# Antibody variants against a DUF982 protein

The surface this antibody Fv covers is a helical face rich in charged side chains, bordered by loops and a short stretch of strand. It belongs to a DUF982 domain-containing protein from Rhizobiaceae. Every structure here is computed, and every binding outcome is inferred from those structures rather than measured.

Target: MAEIRKWARPISFVSPLTGDYRTIESASDAIAVLRGAGWPVQAGKQLREARKICVEVIDGKRPPAEARRAFIAAAVEAHVFVKEK

Starting design: VH: QVQLVQSGAEVKKPGASVKVSCKASGYTFTYTDMHWVRQAPGQGLEWMGYIYPRSGYTKYNEKFRGKATMTSDTSASTAYMELSSLRSDDTAVYYCARRNLIRGGRDYWGQGTTVTVSS VL: DIVMTQSPSTLSASVGDRVTITCKASQDIMLDLAWYQQKPGKAPKLLISDATNLKSGVPSRFSGSGSGTEFTLTISSLQPDDFATYFCQQELLYPFTFGQGTKLEIK

Predicted starting complex, target first:
């Protein structure tokens, strides 16, 4: 597994489907939420873009901040509440 | 090494039930979903549904709703699938498979459990 | 339900051949497609996810392509170990349906 590069400011996520609580500190955390059982939509442009960007960050091809922004955009698209710390 | 080890073969009569287990090792069991896939003799693969062990959330293929019940025991790192009111057409191999949340797909599979339903 | 249709159902080929297996989705599934290889008596084995991502440890002669409704699995130079049944699966919308399978046989 590639070394995890953490965001300076974590994001809190609570699944509207499962009640699952996650602290999202990295692109790895983000894609696990976006692809996981607790994400309320199966399709969406921002969801797909966020998955792609998260993998690229994990692979060292993009800065971590891009995955953070992409995750927030996917959450807006899905009407998912997230809390920035 | 990720490994999924399933319970042994079962022979059942119509009307009975069976509970198949899938013990996970080599990763954090609550990290991702456990999927169940069925394969009737000489046939293709059918997705049955999944359980997310962290919360107990399940999603079923509607074809198997009422037939299959998926549960898990997080302290034992084990997923279960129970089939009720067995009929001869429930004869199949049943696989557990975990979801790769990063790259996609079912990246590790159990060895399969053969359930035979005959009178 | 999204219907996944594979073609051909059976393919005969020789070692060294380049083969292509097609999977067609009944509606747009973007890139959310996986390919599996299954040998008799064994569990399926993931080859490719997200249409094109080769799983670690899978030989580079395997490749995937396509998006939307049409996808292909290509084996650039068949080896004896590649004779098996291949399945595609879509992962966009529940239920996550499989194609009916393509049996790759030795000619």
């Amino acid at each position: 597994m590639a070394e995890i590069r953490k965001w300076a400011r974590p994001i809190s996520f609570v699944s509207p489907l499962t009640g699952d609580y996650r602290t999202i500190e990295s692109a790895s955390d983000a894609i696990a939420v976006l692809r996981g059982a607790g994400w309320p939509v199966q399709a969406g442009k921002q969801l797909r873009e966020a998955r792609k960007i998260c993998v690229e960050v994990i692979d060292g091809k993009r800065p971590p901040a891009e995955a953070r922004r992409a995750f927030i955009a996917a959450a807006v698209e899905a009407h998912v509440f997230v809390k920035e710390k | 090494q990720v490994q999924l080890v399933q319970s042994g073969a079962e022979v059942k009569k119509p009307g009975a039930s069976v509970k198949v287990s899938c013990k996970a090792s080599g990763y954090t069991f609550t990290y991702t979903d456990m999927h169940w896939v069925r394969q009737a003799p000489g046939q293709g693969l059918e997705w049955m549904g999944y359980i997310y062990p962290r919360s107990g959330y399940t999603k079923y293929n509607e074809k198997f709703r009422g037939k299959a019940t998926m549960t898990s025991d997080t302290s034992a790192s084990t997923a279960y699938m129970e089939l009720s009111s067995l009929r001869s057409d429930d004869t199949a191999v049943y696989y557990c498979a975990r979801r790769n949340l990063i790259r996609g797909g079912r990246d590790y599979w159990g060895q399969g459990t053969t359930v035979t339903v005959s009178s | 339900d999204i219907v996944m249709t594979q073609s051909p159902s059976t393919l005969s080929a020789s070692v060294g051949d380049r083969v292509t297996i097609t999977c067609k989705a009944s509606q747009d599934i973007m890139l959310d497609l996986a390919w599996y290889q299954q040998k008799p008596g064994k569990a399926p084995k993931l080859l490719i996810s997200d249409a094109t991502n080769l799983k670690s440890g899978v030989p580079s002669r395997f490749s995937g392509s396509g998006s939307g409704t049409e996808f292909t699995l290509t084996i650039s130079s068949l080896q004896p170990d590649d004779f098996a049944t291949y399945f595609c699966q879509q992962e966009l919308l529940y239920p996550f349906t499989f194609g009916q399978g393509t049996k790759l046989e030795i000619k």

Binder residues are marked heavy or light, and numbering runs sequentially along each chain. In the starting model, heavy CDR-H2 sits against target D20 and A37, while CDR-H3 meets target R35 and reaches D59. Light-chain aspartates pair with target R35, R48 and R51. Each variant is made from the running best and compared with it, beginning with this design.

## 1. Heavy R99Y

Problem: What happens when heavy R99, in CDR-H3, becomes tyrosine?

Solution: The variant is predicted to bind far worse. The arginine hydrogen-bonds to the backbone of target R35, and a rigid ring may be unable to reproduce that geometry. The new complex cannot be modelled reliably, so the tyrosine's contacts are unknown.

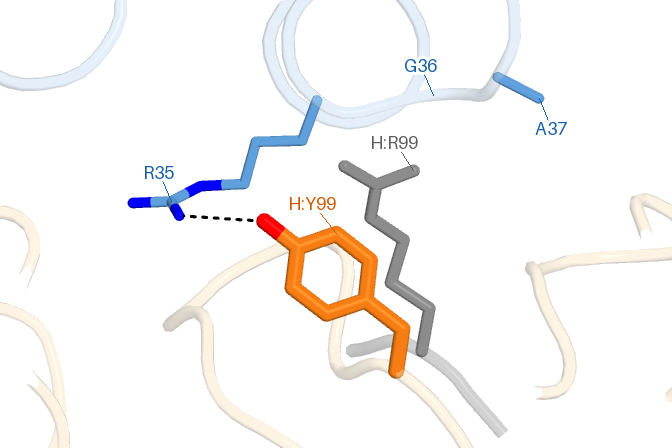
Heavy R99Y beside target R35, G36 and A37, with the old side chain gray, the new one orange and target residues blue. In every panel, a dashed line is a polar contact in that particular model; some don't hold up in repeat predictions, and the text doesn't count them.

## 2. Heavy I102F

Problem: How does phenylalanine fare in place of heavy I102, further along CDR-H3?

Solution: Predicted affinity decreases sharply. Isoleucine rests against target I31 while its backbone hydrogen-bonds to target R35. No dependable binding arrangement emerges with phenylalanine, whose larger ring perhaps crowds the loop off the helix.

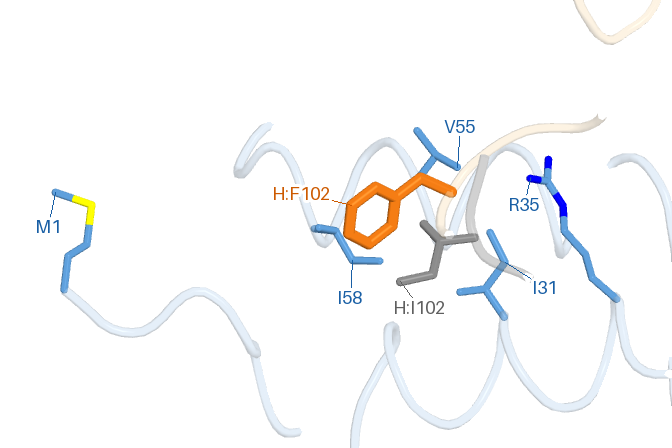
Heavy I102F among target I31, R35, V55 and I58.

## 3. Heavy R99F

Problem: What does phenylalanine do at heavy R99?

Solution: It is predicted to diminish binding greatly. Its side chain cannot donate arginine's hydrogen bond to the target R35 backbone, and the antibody's placement becomes uncertain. An aromatic ring seems unsuitable here with or without a hydroxyl.

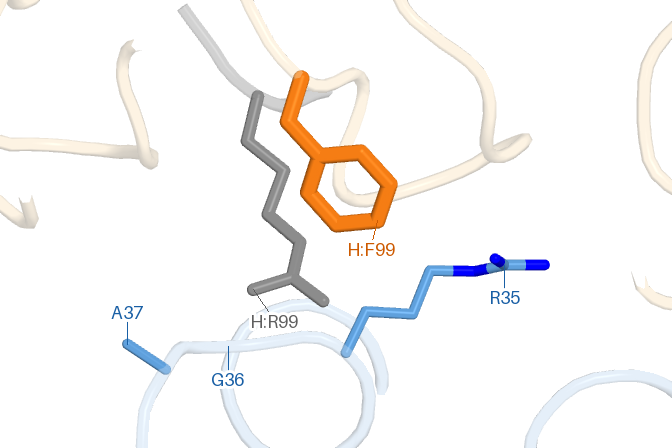
Heavy R99F near target R35, G36 and A37.

## 4. Heavy R103H

Problem: What follows from replacing heavy R103, in CDR-H3, with histidine?

Solution: This variant is predicted to bind much worse. Arginine forms a salt bridge with target D59. Histidine is shorter and mostly uncharged, so it probably cannot maintain that pairing, although the model is too uncertain to show where it sits.

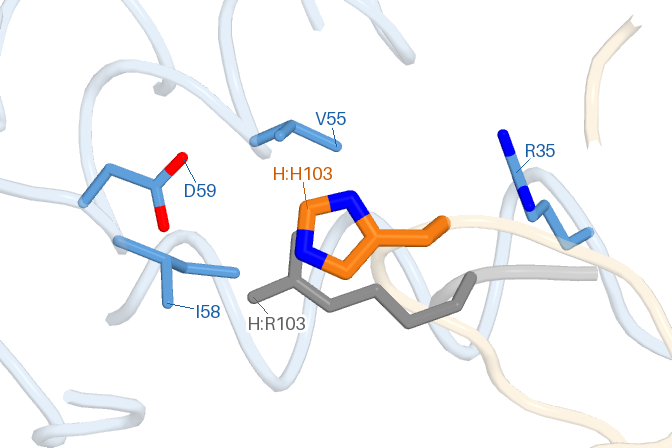
Heavy R103H with target R35, V55, I58 and D59.

## 5. Heavy Y52P

Problem: How does proline compare with heavy Y52 in CDR-H2?

Solution: Predicted affinity decreases steeply. Tyrosine hydrogen-bonds to target D20 and lies against both D20 and A37. Proline lacks the aromatic ring and hydroxyl, and may also distort the loop. No trustworthy complex is obtained.

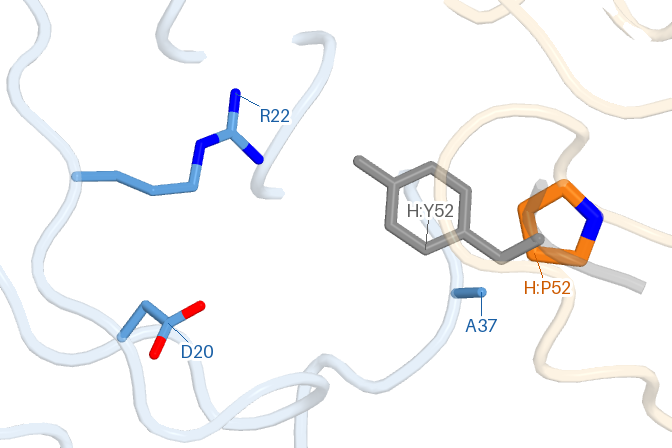
Heavy Y52P beside target D20, R22 and A37.

## 6. Light M30V

Problem: What is the effect of valine at light M30, in CDR-L1?

Solution: Predicted binding is about the same, and methionine stays. Methionine touches target A43 and R48, whereas the shorter valine reaches only R48. The A43 contact therefore appears to contribute little.

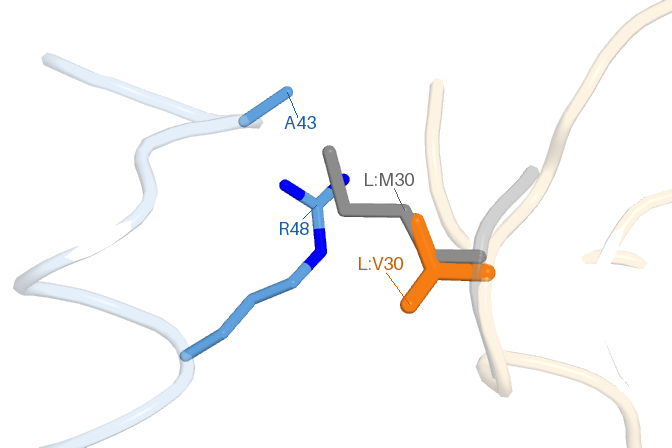
Light M30V with target A43 and R48.

## 7. Light L92E

Problem: What happens when light L92, in CDR-L3, becomes glutamate?

Solution: The replacement is predicted to diminish binding. Leucine's contact with target A43 gives way to a salt bridge with target R48, but light D50 loses its bridge to target R51. The new pairing apparently does not repay what is given up.

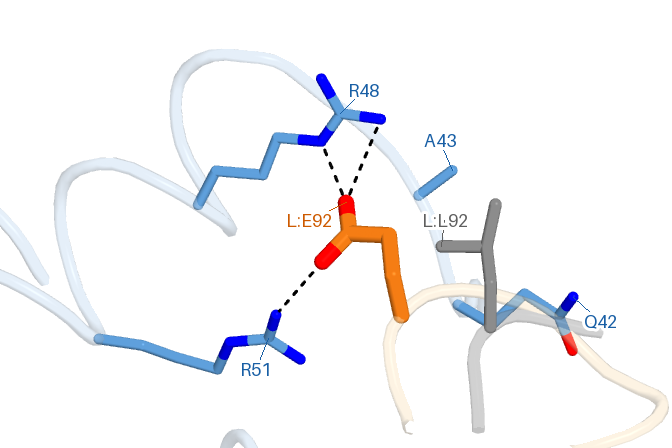
Light L92E among target Q42, A43, R48 and R51.

## 8. Heavy R99G

Problem: How does the design respond to glycine at heavy R99?

Solution: It is predicted to bind far worse. The side chain that reaches the target R35 backbone is gone, and the complex has no reliable arrangement. Since glycine fares like the aromatic replacements, the likely common cause is loss of arginine rather than excess bulk.

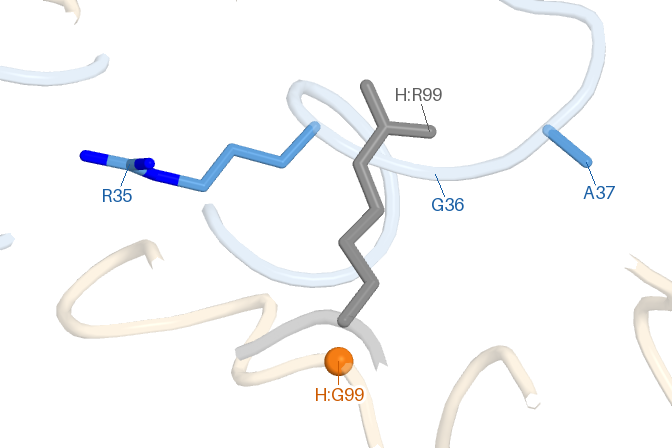
Heavy R99G next to target R35, G36 and A37.

## 9. Light L92D

Problem: What does aspartate do in place of light L92?

Solution: Predicted affinity increases, and this variant becomes the running best. Where leucine touches target A43, aspartate lies against target R48, forms salt bridges with R48 and R51, and makes a backbone hydrogen bond to R51. Glutamate carries the same charge, so aspartate's shorter reach probably fits these arginines better.

The wider interface shifts too. Light D28 gains a backbone hydrogen bond to target R48, light M30 meets target K52, and heavy R103 meets target I58. Heavy Y50, Y57 and I102 lose their packing against target A37, T18 and I31, respectively.

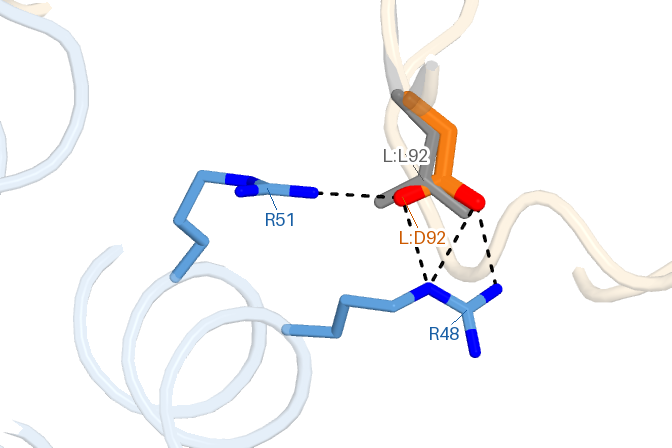
Light L92D with target R48 and R51, the old binder laid onto the new pose.

## 10. Light N53S

Problem: With light D92 in place, how does serine fare at light N53 in CDR-L2?

Solution: The variant is predicted to bind worse. Asparagine has no consistent target contact, and serine only grazes target D59. Light L31 loses contact with target K52 and V55, as does heavy R103 with target I58. This looser hold on the helix may outweigh added CDR-H2 packing.

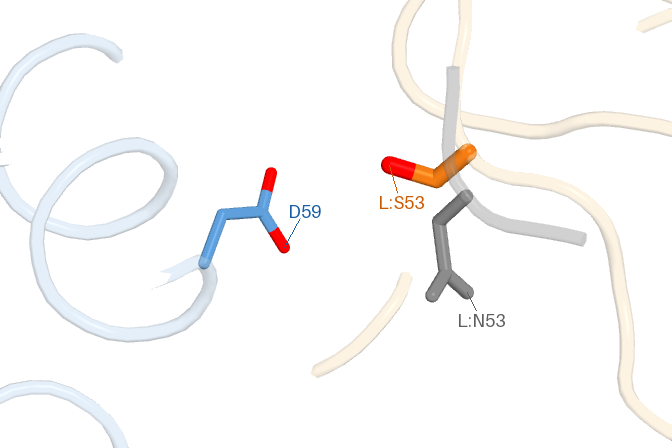
Light N53S near target D59.

## 11. Light L31Q

Problem: What comes of exchanging light L31, in CDR-L1, for glutamine?

Solution: Predicted affinity decreases. Leucine lies across target K52, V55 and E56, while glutamine finds no lasting partner. Light D92 also stops packing against target R48, though CDR-H2 gains contacts. The valine and its neighbours' carbon-rich stems probably suit a hydrophobic side chain better than an amide.

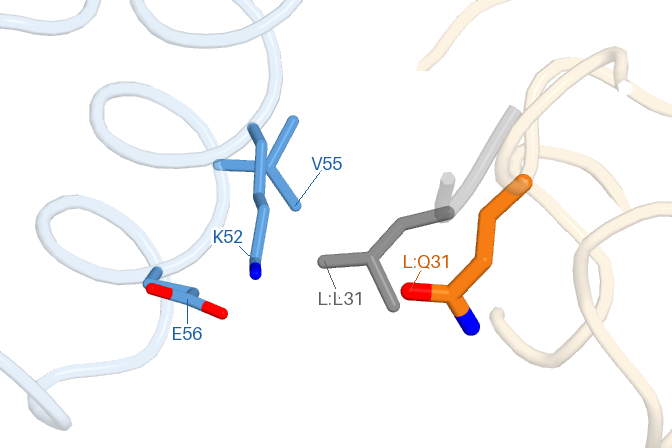
Light L31Q facing target K52, V55 and E56.

## 12. Heavy G104A

Problem: What if heavy G104, in CDR-H3, becomes alanine?

Solution: The added methyl is predicted to diminish binding. Either residue merely brushes target R35, but heavy L101 loses its packing against target A32 and R35 and its backbone hydrogen bond to R35. CDR-H2 again gains contacts. Glycine may permit a loop shape that alanine strains.

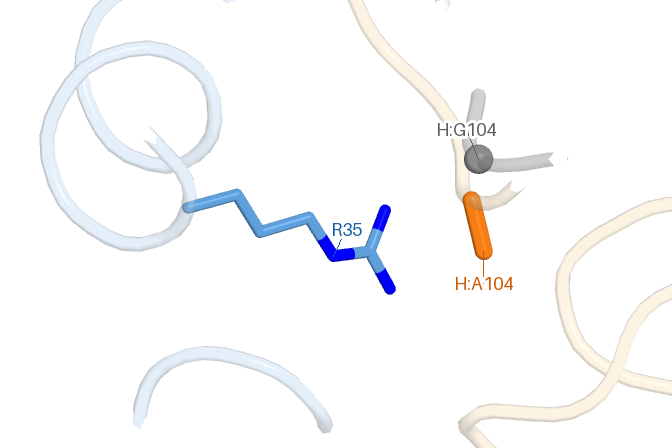
Heavy G104A beside target R35.

## 13. Light E91Y

Problem: How does tyrosine compare with light E91 in CDR-L3?

Solution: It is predicted to boost binding and joins light D92 in the running best. Glutamate makes no persistent contact, whereas tyrosine rests against target R35, a plausible pairing of aromatic ring and arginine. Heavy Y50 and Y57 gain contact with target A37. Heavy L101 loses the same contacts as with heavy G104A, so those losses alone cannot decide the outcome.

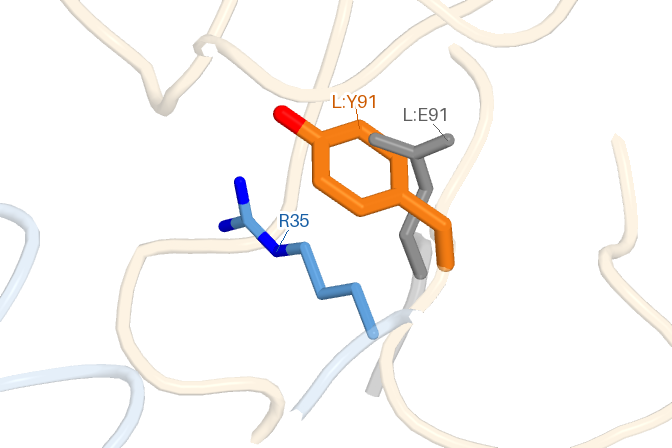
Light E91Y next to target R35.

## 14. Heavy R106L

Problem: What is the effect of leucine at heavy R106, in CDR-H3?

Solution: The variant is predicted to bind better and becomes the running best. Neither side chain steadily touches the target, so the effect seems indirect. Heavy S55 meets target L17, and heavy R99 recovers its hydrogen bond to the target R35 backbone, bringing like charges close. Light Y91 and Y94 lose contact with target R35 and Q42, respectively. Removing a positive charge may ease the approach to this arginine-rich surface.

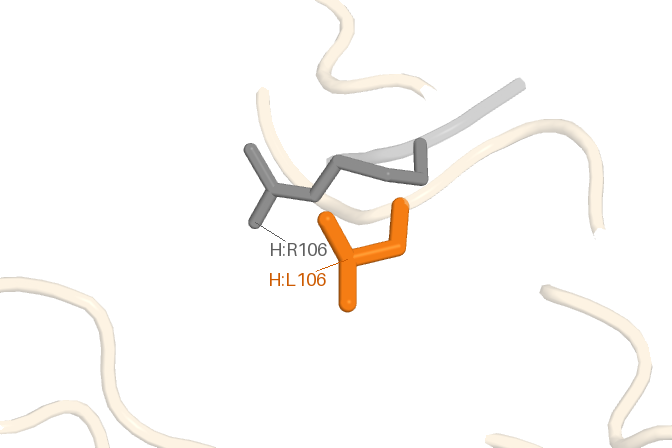
Heavy R106L, with no target residue close enough to draw.

## 15. Heavy R54K

Problem: What happens when lysine replaces heavy R54 in CDR-H2?

Solution: Predicted affinity is essentially unchanged, and arginine stays. Lysine keeps the salt bridge to target D20 but gives up contact with target T18. Elsewhere, light Y94 regains target Q42, while heavy Y57 parts from target G38.

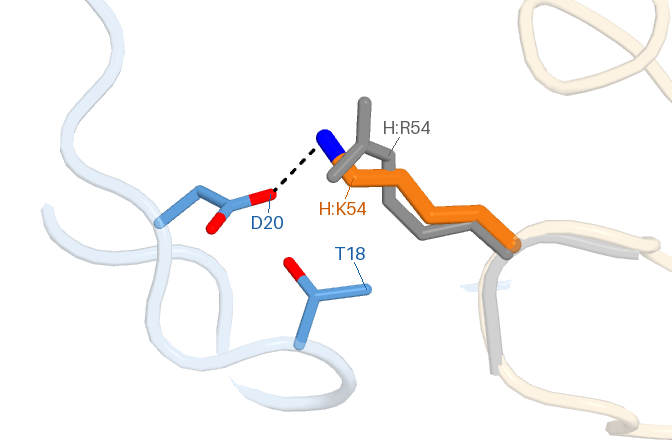
Heavy R54K with target T18 and D20.

## 16. Light M30D

Problem: How does aspartate fare at light M30?

Solution: The variant is predicted to bind far worse. Methionine's packing against target R48 and K52 is traded for a salt bridge to R48. Heavy Y52, S55 and Y57 all lose target L17, although heavy Y52 gains a hydrogen bond to target D20. Given valine's neutral result in the starting design, this position probably needs a nonpolar group. Another acid may also repel light D28, D32 and D92.

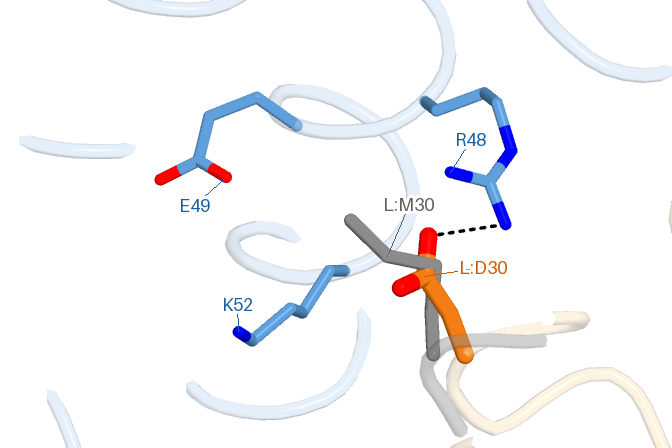
Light M30D among target R48, E49 and K52.

## 17. Heavy R54Y

Problem: What does tyrosine do at heavy R54?

Solution: Predicted binding stays about level, so the running best is retained. Tyrosine keeps the contact with target T18 but cannot form the salt bridge to target D20. Together with the lysine result, this suggests that neither contact is individually essential.

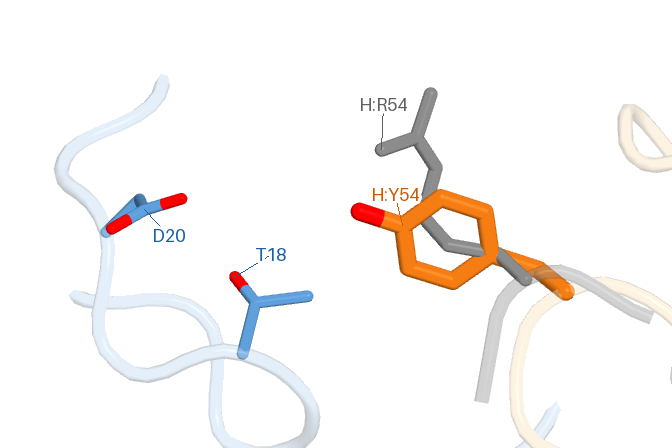
Heavy R54Y beside target T18 and D20.

## The overall best design

The best design carries light L92D + light E91Y + heavy R106L. It is predicted to bind far better than the start, with a confidently modelled interface.

Final design: VH: QVQLVQSGAEVKKPGASVKVSCKASGYTFTYTDMHWVRQAPGQGLEWMGYIYPRSGYTKYNEKFRGKATMTSDTSASTAYMELSSLRSDDTAVYYCARRNLIRGGLDYWGQGTTVTVSS VL: DIVMTQSPSTLSASVGDRVTITCKASQDIMLDLAWYQQKPGKAPKLLISDATNLKSGVPSRFSGSGSGTEFTLTISSLQPDDFATYFCQQYDLYPFTFGQGTKLEIK

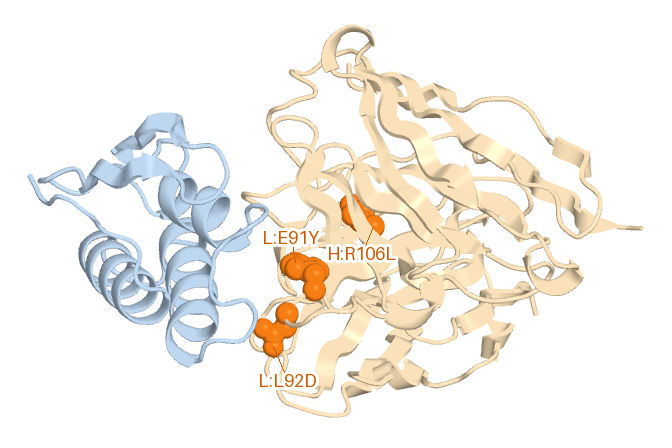
The whole final complex, with the target pale blue, the binder pale orange and side chains that differ from the start as orange spheres.

## What does this target want from a binder?

The predictions favor well-placed aspartates facing the target's arginines: light D32 and D50 at R35, light D32 and D92 at R51, and light D92 at R48. Beside them, they favor nonpolar side chains at light 30 and 31, lying along the helix, and tyrosine over glutamate at light 91.

On the heavy chain, they favor R99 reaching the target R35 backbone, R103 pairing with target D59, and retention of I102, G104 and Y52. Leucine is preferred to arginine at heavy 106, while heavy 54 accepts arginine, lysine or tyrosine.

The replacements to avoid are those that remove heavy R99 or R103, enlarge heavy 102 or 104, put proline at heavy 52 or serine at light 53, or make light 30 or 31 polar. A new salt bridge is not enough by itself: light E92 and D30 each reach target R48, yet both are predicted to diminish binding.